Designing a minibinder against a fungal N-acetyltransferase domain

A site that mixes aromatic and aliphatic side chains with charges and exposed backbone poses a chemical problem. A binder has to cover the oily surfaces while offering partners to the polar groups it takes out of water. Here that site belongs to an N-acetyltransferase domain-containing protein from leotiomyceta, and the sequence shown may be just one domain of it.

Target sequence: MIDTTSTRPINVRDAVDEDINYIASLGSHVFSTTFGYSVPPHELQAYLDEAYSIPATSQDVKDPNKDMIVATTPDNTVIGFALLTRGTSEPCIVHLENTVEFQRIYVHPDYHGLGVGKILASRIEAMAKEQGFKHIWLGVWEENLKAQKVYEKLGYVKVGEHDFTIGEVVQTDNIMVKQL

The binder is a 68-residue miniprotein that meets the target with two helices and a short tail.

Starting design: MSESASEMRRRQRALVRRMLRLRREAREIEARAKDDDDLTEAEREFLQDVKEFAERMHRQAHVFSLDD

In silico complex, binder last:
Amino acid sequence: MIDTTSTRPINVRDAVDEDINYIASLGSHVFSTTFGYSVPPHELQAYLDEAYSIPATSQDVKDPNKDMIVATTPDNTVIGFALLTRGTSEPCIVHLENTVEFQRIYVHPDYHGLGVGKILASRIEAMAKEQGFKHIWLGVWEENLKAQKVYEKLGYVKVGEHDFTIGEVVQTDNIMVKQL
Amino acid sequence: MSESASEMRRRQRALVRRMLRLRREAREIEARAKDDDDLTEAEREFLQDVKEFAERMHRQAHVFSLDD
């Protein structure tokens, strides 16, 4: 008897309505495990109940301008998801034709180190190409150097910035693009 | 843990705390106002800015979960 989940392929497929509860739960879990230690529990929970709610997740899954995909184990456990979003842009890329946004990607922390993120990103890019897009883009906080290096390894290149002011703080996102 | 990785996590946590504080302030404004007509122009702009900040943080928090 051989039972090694490390030798089985991670499946990637379109999200269906039956996945919505698991996607919402995974998103909430990822945010909580990443940031939960550093914030008051009641403020964290209030945010999670709004931003990672079942209604918010359902809206993304059902939006005709978005394609959500899931990564699953062979027993169909949702361990990651990603979101491709049409109809968005940034000033620094308005001159590019046929652009689409790689908007979100989540991987369950217990499944890090297994290439799930790369599989999800590769499928998002393939979907964008199949849909006729020539460029795929994303925004990433300018101070998140680790994430920027990950996207550089995937072939993305910084092409501009987007600044916005929130109260007394200016936040700058780097805009990165990959030609498909 | 390297200094640059530890410093980045510290700044990331500070950014999330700031987002949650601004979100709490937005909720206080919304609780005071009965509807959109009770908001000043500055308040309306602030609520929109906080919504955008929370959305961008939502995006960026997930990028850290890519496994490499």

All structures here are computed, and every outcome reflects a prediction of interface quality rather than a measured affinity. Each variant is made from the running best, initially the starting design, and compared with it. Mutations always refer to the binder.

1. Q12I, in the first helix, is predicted to be deleterious. The original glutamine lies against the target's F35 and W141, whereas the isoleucine variant cannot be placed on the target with confidence. Isoleucine removes the polar amide and branches close to the backbone, but without a reliable structure neither difference can be blamed. The starting design remains the running best.

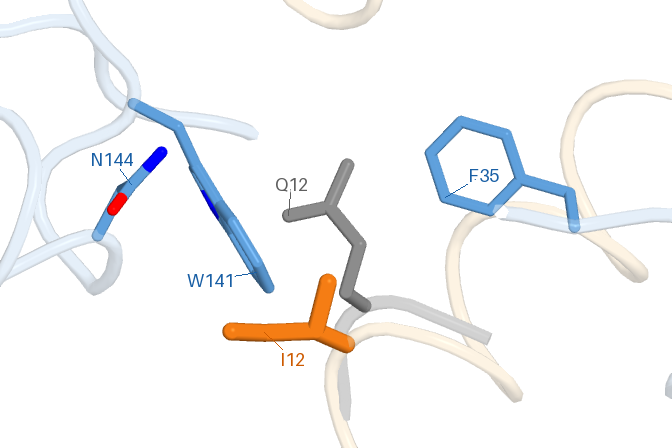
Q12I is laid onto the earlier design's pose, with the old side chain in gray, the new one in orange and target residues F35, W141 and N144 in blue. Each close-up shows one of several predicted models, with close polar atoms joined by dashes; the text counts only contacts that most of the models share.

2. With V16T, predicted binding is reduced. This first-helix valine touches the target's F31 and F35, and the variant has no dependable modelled pose. Threonine has nearly the shape of valine but swaps a methyl group for a hydroxyl, so a plausible cost is burying a polar group against nonpolar rings. Valine stays.

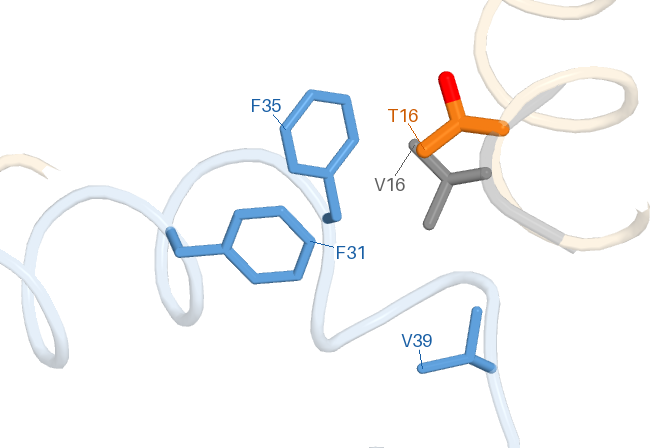
V16T is laid onto the earlier design's pose, near target residues F31, F35 and V39.

3. R56H, in the second helix, is predicted to be neutral. Arginine forms salt bridges with the target's E90 and D173 and rests against H162 and F164. Histidine gives up the bridges but hydrogen bonds to D173 and contacts the target's W141, F164 and Q171. With small shifts elsewhere, one set of interactions seems to substitute for the other. The running best keeps arginine.

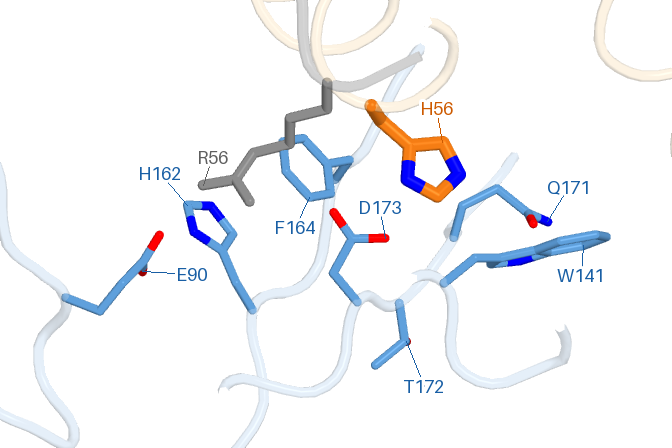
R56H is shown with target residues including E90, W141, H162, F164, Q171 and D173.

4. V16F and H58E together score above the running best. In the first helix, phenylalanine keeps valine's contacts with the target's F31 and F35 and extends to V39, L44 and Y47. In the second, histidine had hydrogen bonded to the target's R104 beside A51 and Y52. Glutamate stays against Y52, forms a salt bridge with R104, and hydrogen bonds to Y47 and, through its backbone, to Y106. Fuller hydrophobic packing and charge pairing could both help, but their contributions cannot be separated. Both mutations are carried forward.

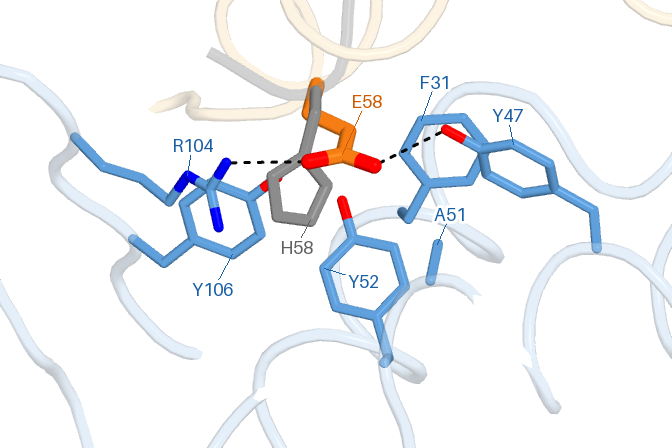
H58E is shown among target residues F31, Y47, A51, Y52, R104 and Y106.

5. E58P is predicted to be deleterious. Proline still touches the target's Y52 and R104 and retains the backbone hydrogen bond to Y106, but the salt bridge to R104 and the hydrogen bond to Y47 disappear. Losing the carboxylate probably matters, and proline may also strain the helix because it has no backbone amide hydrogen. Glutamate is retained.

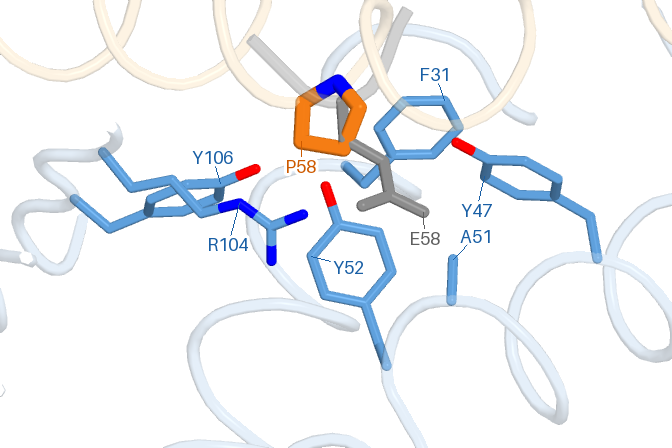
E58P is shown with target residues including Y47, Y52, R104 and Y106.

6. F53Q scores below the running best. This second-helix phenylalanine covers a nonpolar patch formed by the target's F164, I166 and V169. Glutamine keeps contact with I166 and hydrogen bonds to the backbone of T165, but leaves F164 and V169. The new bond apparently fails to repay the lost packing, perhaps because an amide already finds good partners in water. The mutation is dropped.

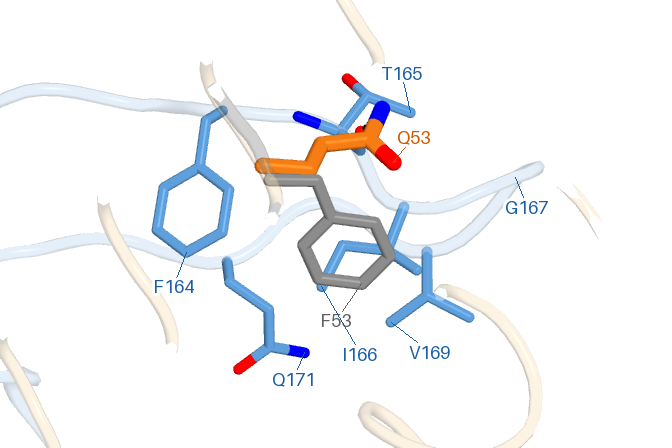
F53Q is shown beside target residues including F164, T165, I166 and V169.

7. Predicted binding is sharply reduced by Q12M. Glutamine sits against the target's F35 and W141, while the methionine variant yields no trustworthy arrangement of the complex. Methionine often suits aromatic neighbors, so the contacts do not explain the size of this loss. Glutamine stays.

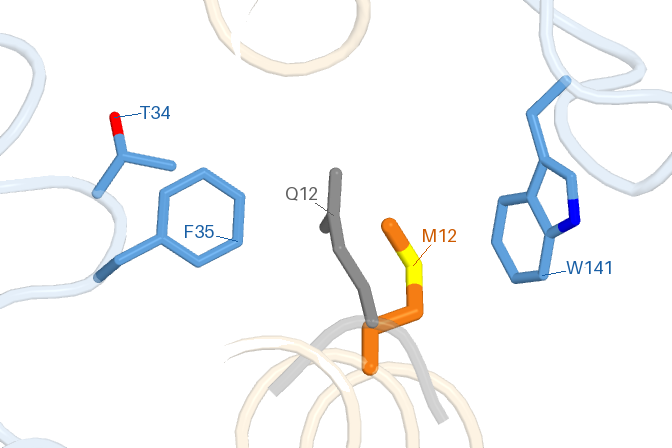
Q12M is shown next to target residues T34, F35 and W141.

8. H62G is predicted to be beneficial. The second-helix histidine contacts the target's I105 and Y106 and hydrogen bonds to Y151, whereas glycine only grazes V30, I105 and Y106. Nearby, the binder's E58 gains contact with target F31, and its R59 gains a hydrogen bond to the backbone of target G139. Glycine usually destabilizes a helix, so one reading is that removing a bulky ring lets neighboring residues settle well enough to offset that cost. This variant becomes the running best.

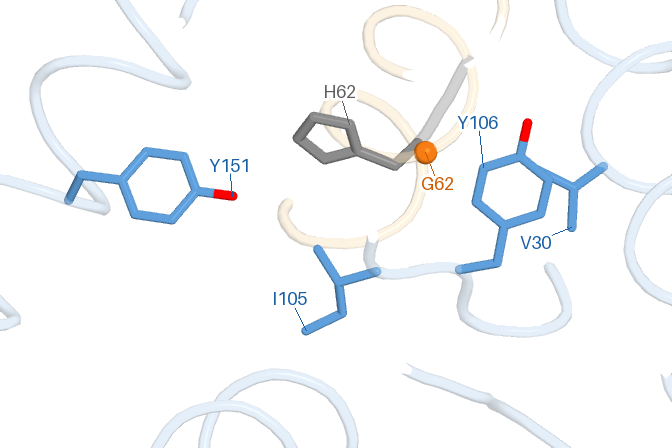
H62G is shown with target residues V30, I105, Y106 and Y151.

9. V63D improves predicted binding. Valine, in the second helix, touches only the target's A147. Aspartate keeps that contact and also reaches Y151, forming a hydrogen bond. This is the tyrosine that the binder's H62 used to engage, so aspartate may supply a well-placed partner for its hydroxyl. Other contacts shift too: the binder's F64 meets target W141, while its R59 leaves target G139. The mutation is carried forward.

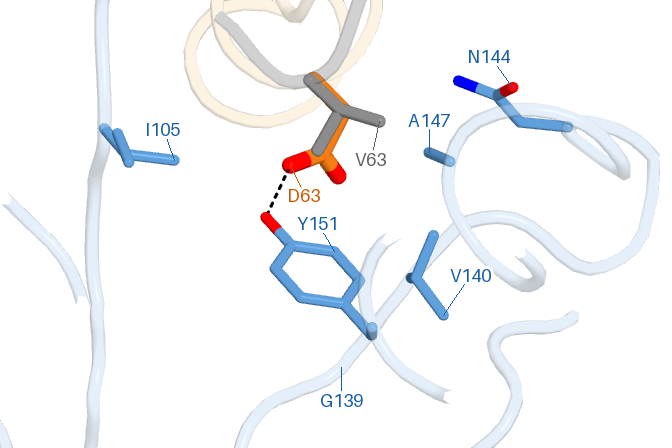
V63D is shown among target residues including G139, N144, A147 and Y151.

10. Q12I, now made in the current running best, is predicted to be neutral. Isoleucine lies against the target's F35 and W141 just as glutamine does. The same mutation was deleterious in variant 1, which suggests that the intervening changes help the interface tolerate it. A mutation's predicted effect can depend on the design that receives it. Glutamine is kept.

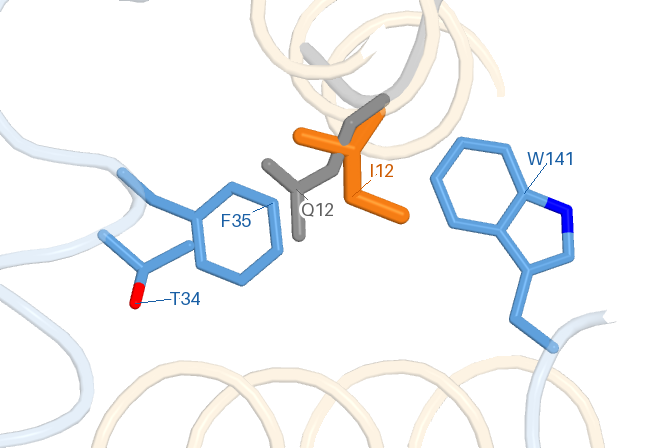
Q12I is shown beside target residues T34, F35 and W141.

11. S65L leaves predicted binding essentially unchanged. At the end of the second helix, serine contacts the target's V30 and V107 and hydrogen bonds to the V107 backbone. Leucine loses that bond and lies against V30 and T33, while its backbone preserves a hydrogen bond to the target's H112. Added nonpolar contact may roughly balance the polar loss. Serine remains.

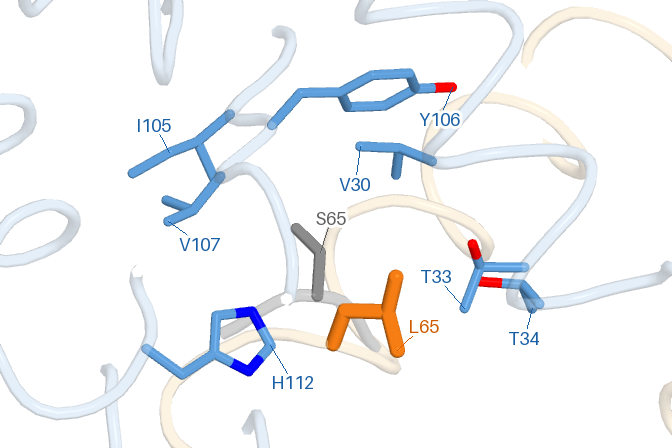
S65L is shown with target residues including V30, T33, V107 and H112.

12. E58V scores below the running best. Valine touches the target's R104 and Y106 and keeps the backbone hydrogen bond to Y106. It loses glutamate's salt bridge with R104, hydrogen bond to Y47 and contacts with F31 and Y52. Since valine and proline both fall short, the missing carboxylate is a likely shared cause, although both are also poorer helix formers. Glutamate stays.

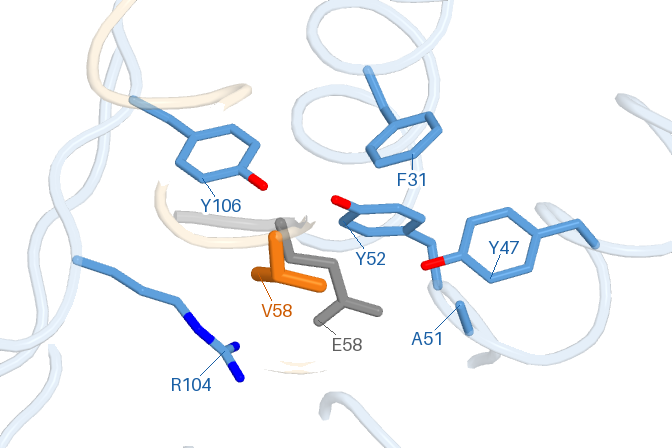
E58V is shown among target residues including F31, Y47, Y52, R104 and Y106.

13. Q48R is predicted to be neutral. Neither glutamine nor arginine makes a persistent contact with the target from this second-helix position, so the added charge presumably has little to act on. The mutation is not adopted.

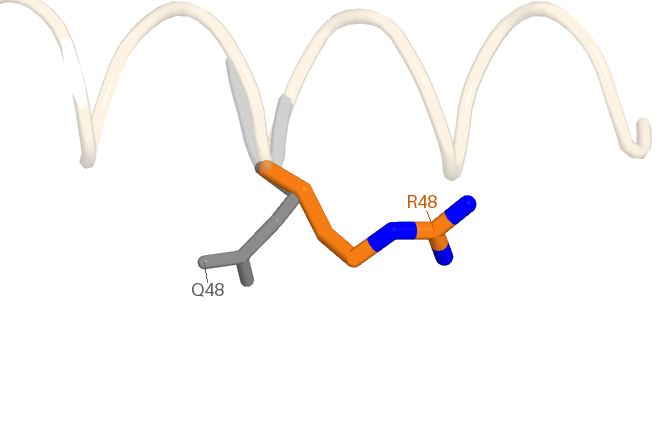
Q48R is shown with no target residue close enough to be drawn.

14. R24K scores about level with the running best. This first-helix arginine formed a salt bridge with the target's E43 in the starting design, but now only brushes it. Lysine makes no lasting contact, and there was probably little left to lose. Arginine is retained.

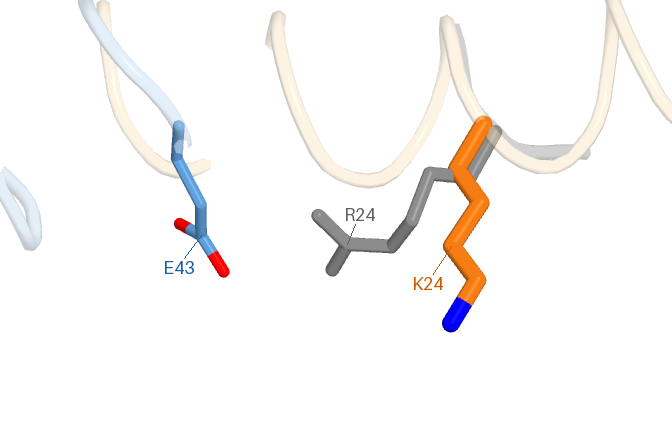
R24K is shown near target residue E43.

15. Predicted binding is about the same with E55L. The second-helix glutamate hydrogen bonds to the target's R104 through its backbone, and leucine makes only a glancing contact there. The carboxylate has no steady target partner, which may explain why it is easier to replace than that of the binder's E58. The running best is unchanged.

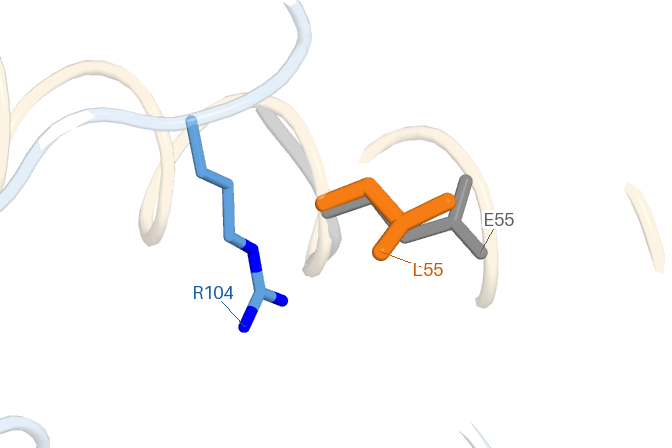
E55L is shown beside target residue R104.

16. Q12I and R59M together are predicted to be strongly deleterious. In the running best, Q12 contacts the target's F35 and W141, while R59, in the second helix, hydrogen bonds to the target's Y151 and the backbone of F102 and Q103. The double variant cannot be positioned reliably. Q12I alone was neutral in this same background, so suspicion falls on R59M, whose side chain cannot donate those bonds. R59M is not tried alone, however, and a joint effect remains possible. Neither mutation is kept.

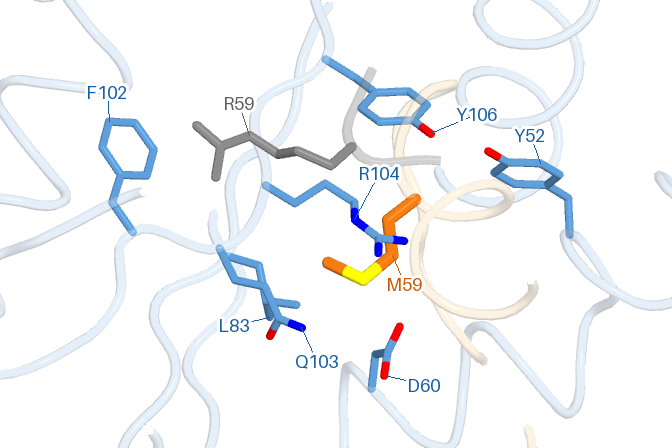
R59M is laid onto the earlier design's pose, with target residues including Y52, F102, Q103 and R104.

The overall best is variant 9, which carries V16F, H58E, H62G and V63D. It scores far above the starting design, and its interface is predicted with confidence.

Final design: MSESASEMRRRQRALFRRMLRLRREAREIEARAKDDDDLTEAEREFLQDVKEFAERMERQAGDFSLDD

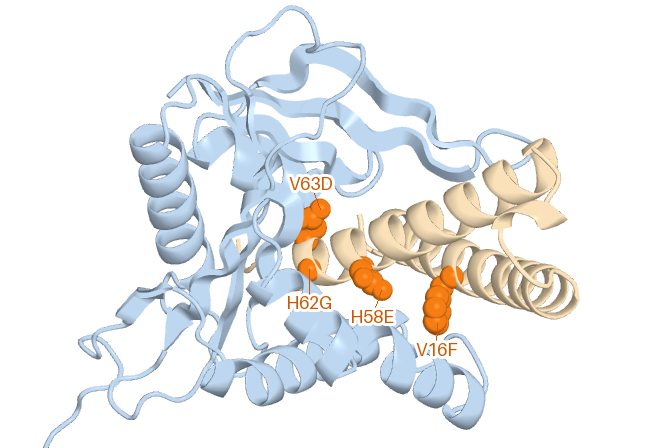
The whole final complex is shown with the target in pale blue, the binder in pale orange and side chains that differ from the start as orange spheres.

The predictions favor a binder that covers this target's nonpolar patches with aromatic rings. Phenylalanine at binder position 16 spans the target's F31, F35, V39, L44 and Y47, although it arrived together with E58, and phenylalanine at 53 covers the region around target F164. The polar replacements tried at these positions reduce predicted binding.

Among the polar contacts, the predictions favor glutamate at binder position 58, facing the target's R104 and Y47, and aspartate at 63, facing Y151, with glycine preferred to histidine at 62. Arginine at 59 appears worth preserving for its bonds to the target's backbone. Binder positions 24, 48, 55, 56 and 65 tolerate the substitutions tried, without gain. The predictions argue against proline or valine at 58 and against hydrophobic replacements for glutamine at 12, which are neutral at best despite the aromatic neighbors.